The target is the alpha subunit of phenylalanine–tRNA ligase from Methanobrevibacter, or possibly a single domain of it. The full enzyme attaches phenylalanine to its tRNA. The site is a patch of loops and short strands bordered by helices, where hydrophobic side chains lie among charged ones.

The target sequence is: MDDETLDFVRRSSYRQNVLKALEDNVLMPKEIAERSDIKTNHVSKVLSELKSKDLIEVLDDSVRKGRLYRLTDKGEEIVNKL

The binder is a nanobody, which starts as: QVQLQESGGGLVQPGGSLRLSCAASGSTSSDNLMGWYRQTPGNQRELVATIYGRTRIYYADSLKGRFTISRENAENTVYLQMNSLKPEDTAIYYCKYIDASDRNRPKSYWGQGTQVTVSS

Structure prediction before any mutation:
């Protein structure tokens, strides 16, 4: 269990909301922003942060548009503790 | 390993239609993302369309409305219906398969491509 990563997520409602939006879902950034009630430019930064912590992944990293995001196993563990 | 077989390419007149198919075989999984890319000489491959599951579909903005991606029920075969074809659609079309069954490590596979030529 990574307590630093859990604290990282708990310090930001944006991070928590994005992870919860991806629970049992595979979503594009626009869908994530809608479900998280976050502006598009904020969701992009949050996605980058969560990806850097291995909490989310992109199914096709070769594209810039139409990216689909999903929780990793680690991301799912974090969401379950929120 | 996953092998991809594209078919359906060829020569067609402007305004015509083609239907490409891509069949995946080998160590496939039900959790996959499949899609079509195209490439002209001297350029990078460009995304055309992707499908995840049956209903999560993305189209490149420039192709919206003319091309339709679909897949057979519960199968590893995807189709690209290309209508109202234009000379600028001339390219090699590649199928891509992404095995997403490992939630930490998606794996990518490419087909060998099928030529589409739109010319009178």
């Amino acid at each position: 269990m990574d307590d630093e990563t859990l604290d990282f997520v708990r310090r930001s409602s944006y991070r928590q909301n994005v992870l919860k939006a991806l629970e049992d879902n595979v979503l594009m950034p626009k869908e994530i922003a809608e479900r998280s009630d976050i502006k598009t430019n904020h969701v992009s930064k949050v996605l980058s942060e969560l990806k850097s912590k291995d909490l989310i992944e992109v199914l096709d990293d070769s594209v810039r548009k139409g990216r689909l995001y999903r929780l990793t196993d680690k991301g799912e563990e974090i969401v379950n503790k929120l | 390993q996953v092998q991809l077989q594209e078919s359906g390419g060829g020569l067609v007149q402007p305004g015509g239609s083609l239907r490409l198919s891509c069949a995946a075989s080998g160590s496939t999984s039900s959790d996959n993302l499949m899609g079509w890319y195209r490439q002209t000489p001297g350029n990078q491959r460009e995304l055309v369309a992707t499908i995840y599951g049956r209903t999560r579909i993305y189209y490149a903005d420039s192709l919206k409305g003319r091309f339709t991606i679909s897949r057979e029920n519960a199968e590893n075969t995807v189709y690209l219906q290309m209508n109202s074809l234009k000379p600028e659609d001339t390219a090699i079309y590649y199928c891509k398969y992404i095995d997403a069954s490992d939630r930490n490590r998606p794996k990518s596979y490419w087909g060998q491509g099928t030529q589409v030529t739109v010319s009178s």

Residues are numbered sequentially along each chain, not by an antibody scheme. All structures and binding effects here come from computation rather than measurement. Each trial is compared with the running best, initially the starting design.

Trial 1 pairs Arg56Ile with Tyr58Asp in CDR2, the nanobody's second binding loop, and is predicted to weaken binding. Arg56 forms a salt bridge with target Glu31, hydrogen-bonds to the backbone of Val26 and rests against Leu27. Isoleucine can make neither polar link and only grazes the target. Tyr58 lies across target Met28, Lys65 and Gly66, whereas the shorter aspartate reaches just Met28. Either loss could explain the result.

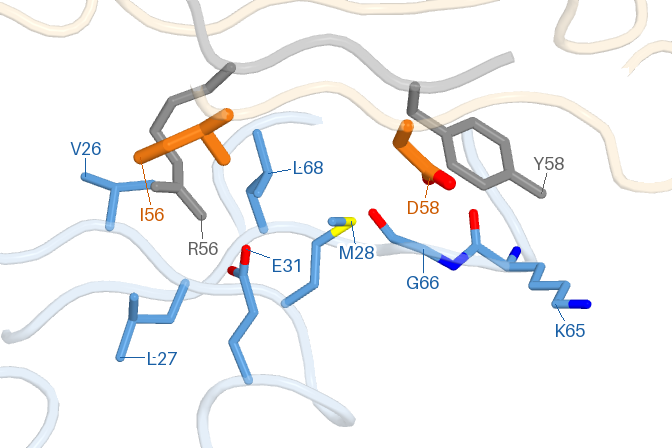
Arg56Ile and Tyr58Asp near target Val26, Met28, Glu31 and Lys65, with old side chains gray, new ones orange and target residues blue. These views use one predicted model apiece and draw its polar contacts as dashes; the text follows the consensus of the predictions, so the two can differ.

In trial 2, Arg56Tyr alone gives a poorer predicted binder. The ring leans on target Leu27 and Glu31, but the salt bridge and the hydrogen bond to Val26 disappear. Bulk seems to be no substitute for a positive, hydrogen-donating group beside this glutamate.

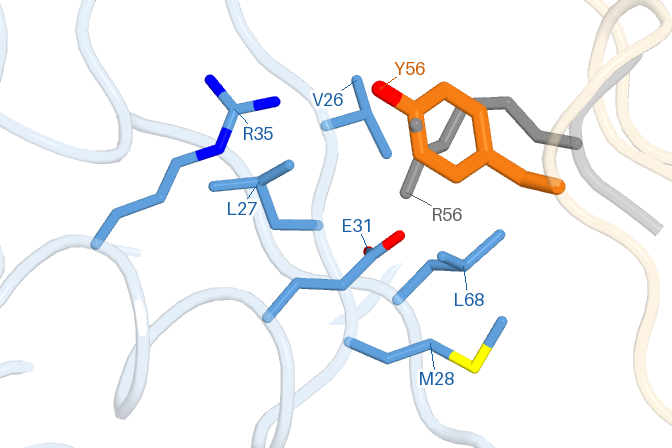
Arg56Tyr beside target Val26, Leu27 and Glu31.

Trial 3 combines Tyr58His with Asn104Arg in CDR3, and the variant is far less likely to bind, by the model. It has no reliable docked position, so its contacts cannot be read. Histidine offers a smaller ring to target Met28, while arginine replaces a compact hydrogen-bond partner of target Asp73. Their separate effects are unknown.

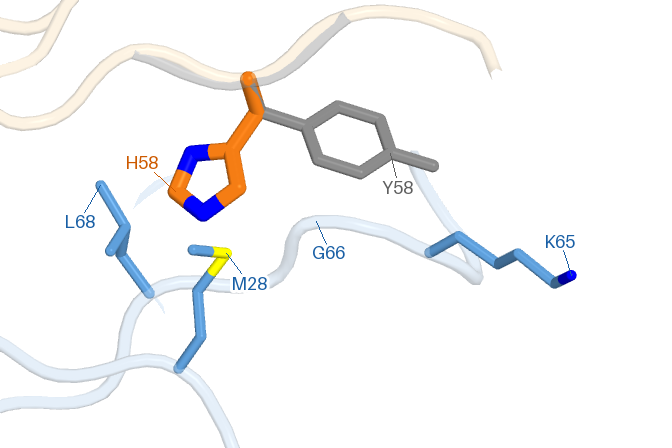
Tyr58His near target Met28, Lys65 and Gly66, with the variant overlaid on the earlier design's pose.

Ile98Pro, the CDR3 swap in trial 4, is expected to reduce affinity sharply. Ile98 sits against target Leu59 and Asp60, and with proline the model cannot place the nanobody with confidence. Proline restricts the backbone and lacks an amide hydrogen, so it may distort the strand leading into the loop as well as removing hydrophobic contact.

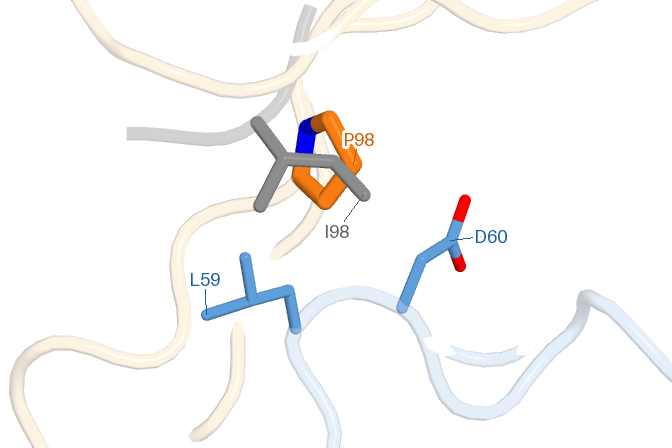
Ile98Pro next to target Leu59 and Asp60.

Trial 5 makes Lys96Leu and Pro106Lys in CDR3, which together are predicted to diminish binding greatly. No dependable complex emerges. Leucine cannot reproduce the salt bridge from Lys96 to target Asp60 or its hydrogen bond to Ser62. At 106, a charged side chain replaces a nonpolar ring that touches target Glu57 and Leu59. Either mismatch could be responsible.

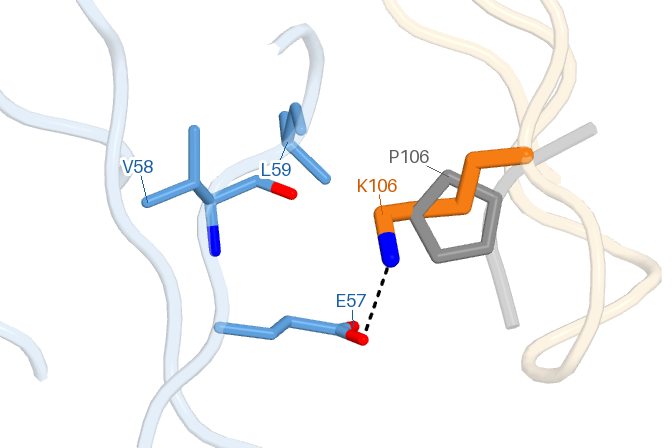
Pro106Lys alongside target Glu57, Val58 and Leu59.

With Ala100Val and Asn104His, both in CDR3, trial 6 is a poorer predicted binder. Valine keeps the backbone hydrogen bond to target Arg70 and adds packing against it, but histidine loses the bond to Asp73 and finds no lasting partner. The binder's Ile98 also slips off target Leu59, and Pro106 off Glu57. The larger side chains may shift the loop, though neither swap can be singled out.

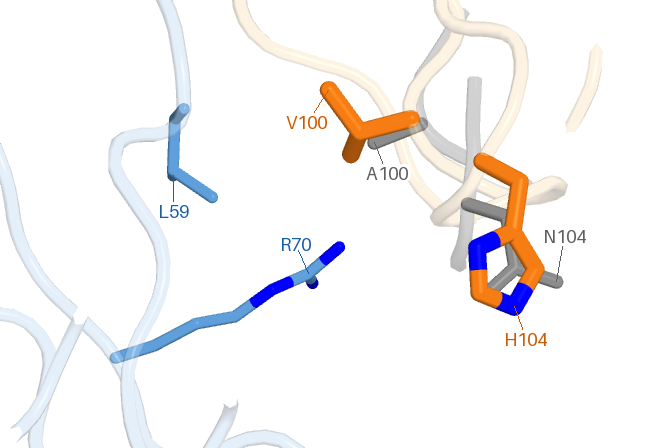
Ala100Val and Asn104His with target Leu59 and Arg70, the old binder overlaid on the new pose.

Trial 7 introduces Ile98Glu and Asn104Lys and is predicted to weaken binding severely. Again the model finds no convincing arrangement. Glutamate would bring a negative charge beside target Asp60 and the nonpolar Leu59, a plausible source of trouble. Lysine might seem a match for target Asp73, but its own effect cannot be separated here.

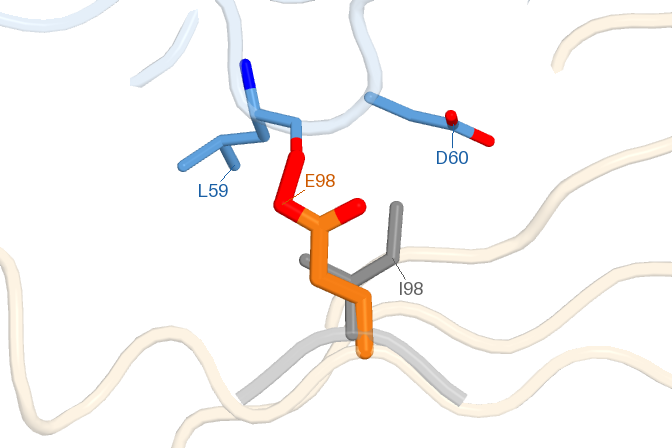
Ile98Glu facing target Leu59 and Asp60.

Trial 8 joins Thr50Tyr in CDR2 to Pro106Leu in CDR3 and is expected to enhance affinity. Thr50 makes no consistent contact, whereas tyrosine reaches target Gly66 and Leu68 and hydrogen-bonds to the Gly66 backbone. Leu106 touches target Glu57 and Leu59, as proline did. Some packing is lost elsewhere, including that of the binder's Ile98 on Leu59. The tyrosine is the more visible gain, but the credit belongs to the pair, which is carried forward as the running best.

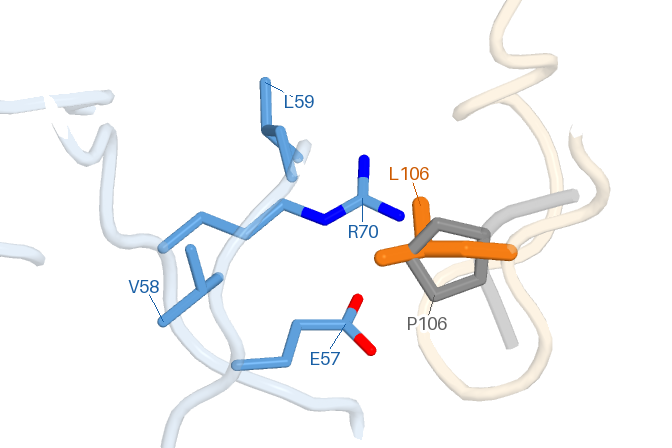
Pro106Leu near target Glu57, Val58, Leu59 and Arg70.

In trial 9, Tyr50Leu makes the nanobody much less likely to bind, by the model. Leucine gives up the contacts with target Gly66 and Leu68 and merely brushes Asp60. Hydrophobicity alone appears insufficient: this position probably needs tyrosine's reach and a hydroxyl for the target's backbone.

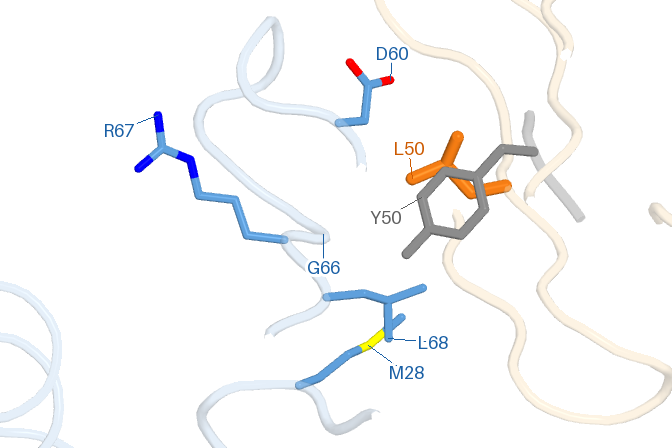
Tyr50Leu among target Asp60, Gly66 and Leu68.

Tyr52Leu, tested in CDR2 in trial 10, is predicted to diminish binding substantially. Tyr52 covers a hydrophobic cluster of target Val26, Leu59 and Leu68, and leucine misses Leu68. The binder's Leu47, Tyr50 and Tyr58 also lose packing on the target loop spanning Val63 to Gly66, suggesting that the ring helps seat its neighbors.

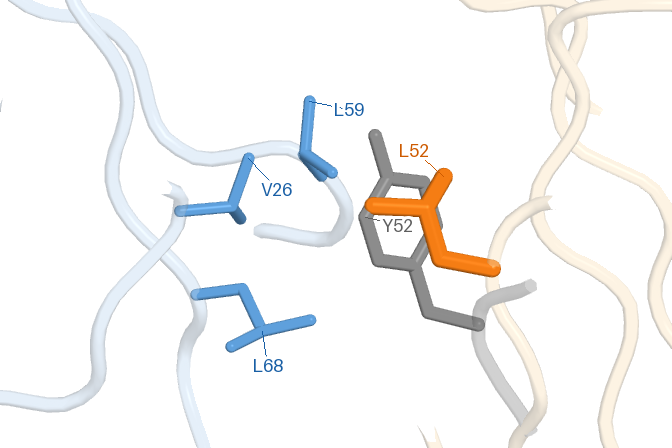
Tyr52Leu against target Val26, Leu59 and Leu68.

Trial 11 tries Tyr58Lys and yields a poorer predicted binder. Lysine retains contact with target Gly66 but not Met28 or Lys65, and the binder's Tyr50 stops packing against Gly66. A flexible chain probably covers this surface less well than a flat ring, and its charge may be unwelcome near Lys65.

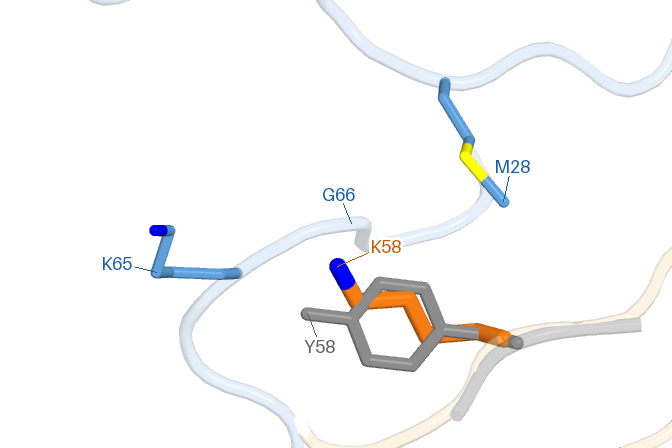
Tyr58Lys near target Met28, Lys65 and Gly66.

Trial 12 makes Asn104Gly, which is predicted to strengthen binding. Asparagine's hydrogen bonds and packing with target Asp73 give way to a hydrogen bond from the glycine backbone to Glu57. Other contacts go too, including bonds from the binder's Asp102 to target Arg70 and from Arg103 to Leu71, so the contacts alone do not explain the gain. Glycine may allow a turn that other residues find strained. The swap joins the running best.

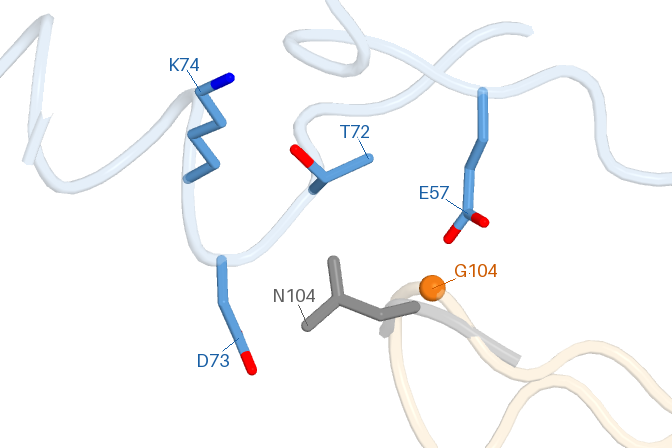
Asn104Gly with target Glu57, Thr72 and Asp73.

Ala100Gly, in trial 13, is also predicted to boost binding. The backbone hydrogen bond to target Arg70 survives, while the binder's Leu33 and Ile98 regain contact with Leu59 and Arg103 settles against Thr72. Removing a methyl group may let the loop fit more closely, which is consistent with the loosening seen when valine was present in trial 6. This variant becomes the running best.

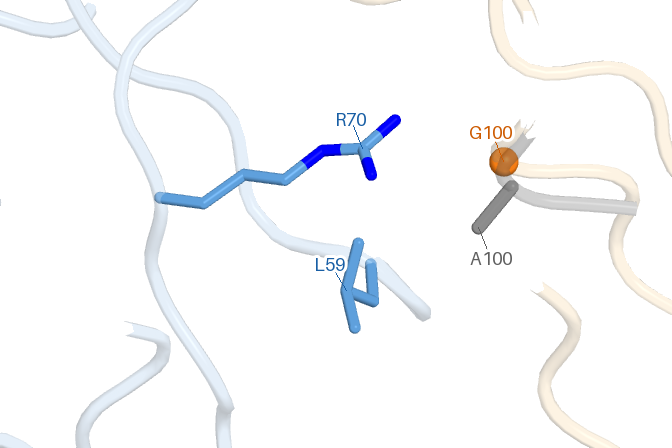
Ala100Gly beside target Leu59 and Arg70.

Trial 14 applies the reversal Gly104Asn and is expected to reduce affinity markedly. Asparagine again bonds to target Asp73, the binder's Arg103 recovers its bond to the Leu71 backbone, and a like-charge approach between the binder's Asp102 and target Asp73 is relieved. Against this, the backbone bond to Glu57 and the packing on Thr72 vanish. Loop shape seems to matter more here than the restored contacts, and glycine stays.

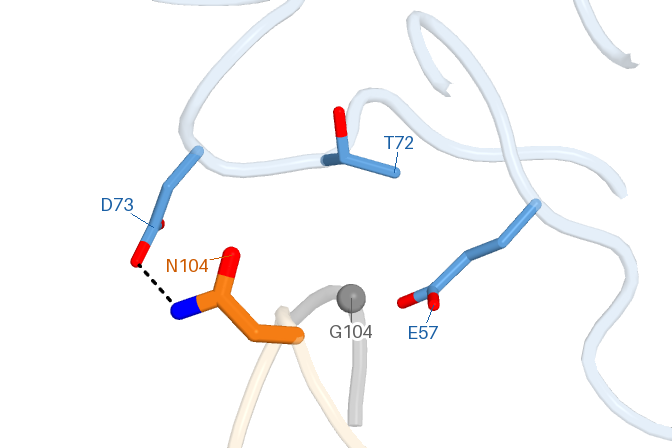
Gly104Asn with target Glu57, Thr72 and Asp73.

With Tyr52His, the nanobody in trial 15 is far less likely to bind, by the model. No trustworthy pose is found. Histidine is aromatic, but it is smaller and more polar than tyrosine and presumably makes a poor cover for target Val26, Leu59 and Leu68.

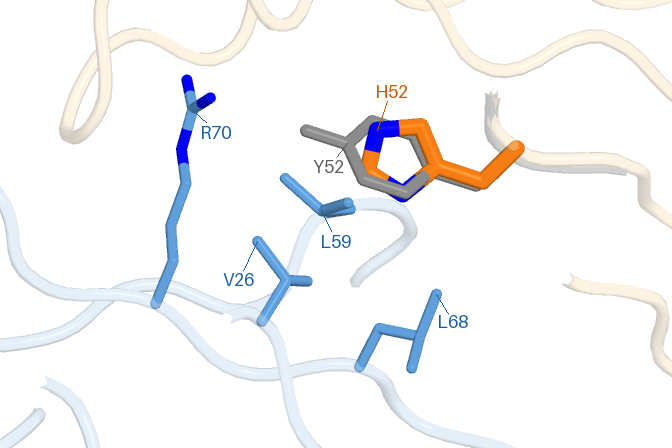
Tyr52His near target Val26, Leu59 and Leu68, with the variant overlaid on the earlier design's pose.

Trial 16 takes Tyr58Asp on its own and is predicted to weaken binding. Aspartate only skims target Met28, Lys65 and Gly66, forming no salt bridge with the lysine. Small gains elsewhere, such as a bond from the binder's Tyr37 to target Ser62, do not compensate. Since both charges fare worse at 58, the ring's broad surface is probably what counts.

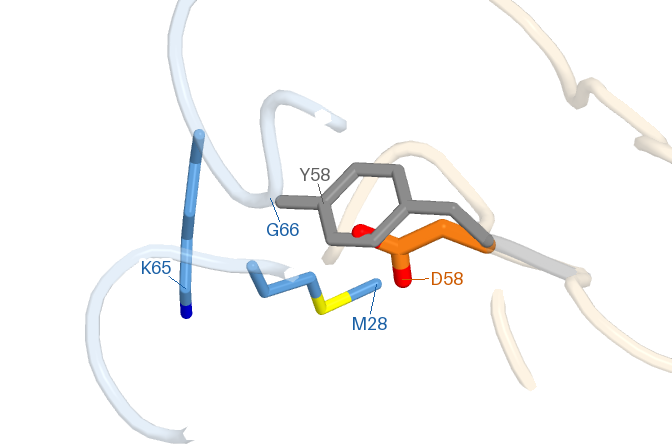
Tyr58Asp near target Met28, Lys65 and Gly66.

Trial 17 revisits Tyr52Leu, now with both new glycines present, and is expected to reduce affinity, though by less than before. This time leucine touches target Val26, Leu59 and Leu68, just as tyrosine does, so the identity of its partners does not explain the drop. The larger ring may simply cover them more fully.

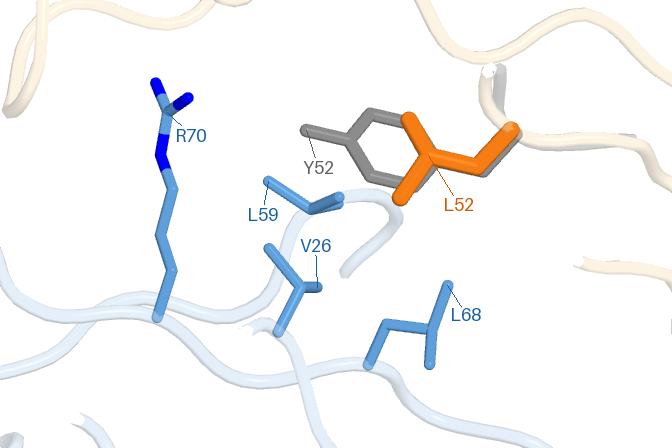
Tyr52Leu with target Val26, Leu59, Leu68 and Arg70.

The overall best is the design from trial 13, carrying Thr50Tyr, Ala100Gly, Asn104Gly and Pro106Leu. It is a far better predicted binder than the start, and its interface is modelled with confidence.

Its sequence is: QVQLQESGGGLVQPGGSLRLSCAASGSTSSDNLMGWYRQTPGNQRELVAYIYGRTRIYYADSLKGRFTISRENAENTVYLQMNSLKPEDTAIYYCKYIDGSDRGRLKSYWGQGTQVTVSS

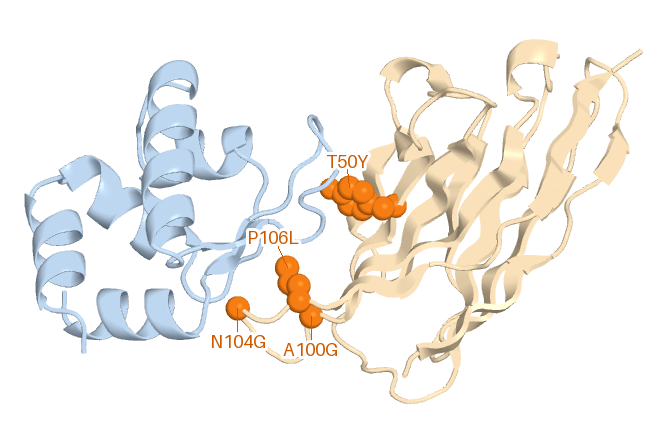
The whole final complex, with the target pale blue, the binder pale orange and side chains that differ from the start as orange spheres.

For this target, the predictions favor tyrosines at binder positions 50, 52 and 58. Tyr50 reaches the backbone of target Gly66, Tyr52 covers Val26, Leu59 and Leu68, and Tyr58 lies across Met28, Lys65 and Gly66. Nonpolar side chains at binder positions 33, 98 and 106 surround target Leu59, although Leu33 is never varied and Leu106 is never tested alone.

Around this core, the favored design pairs opposite charges. The binder's Arg56 meets target Glu31, Lys96 meets Asp60, Arg103 meets Asp73 and Glu76, Asp31 meets Arg70, and Asp61 meets Lys65. Only Arg56 among these is probed by a single swap. At binder positions 100 and 104, the predictions prefer glycine, with the backbone bonding to target Arg70 and Glu57.

The modelled results argue against smaller or charged replacements for the tyrosines, loss of the positive charge at 56, proline at 98 and asparagine at 104. On the weaker evidence of paired swaps, they also discourage an acid at 98, leucine at 96, lysine at 106 and bulky side chains at 100 or 104.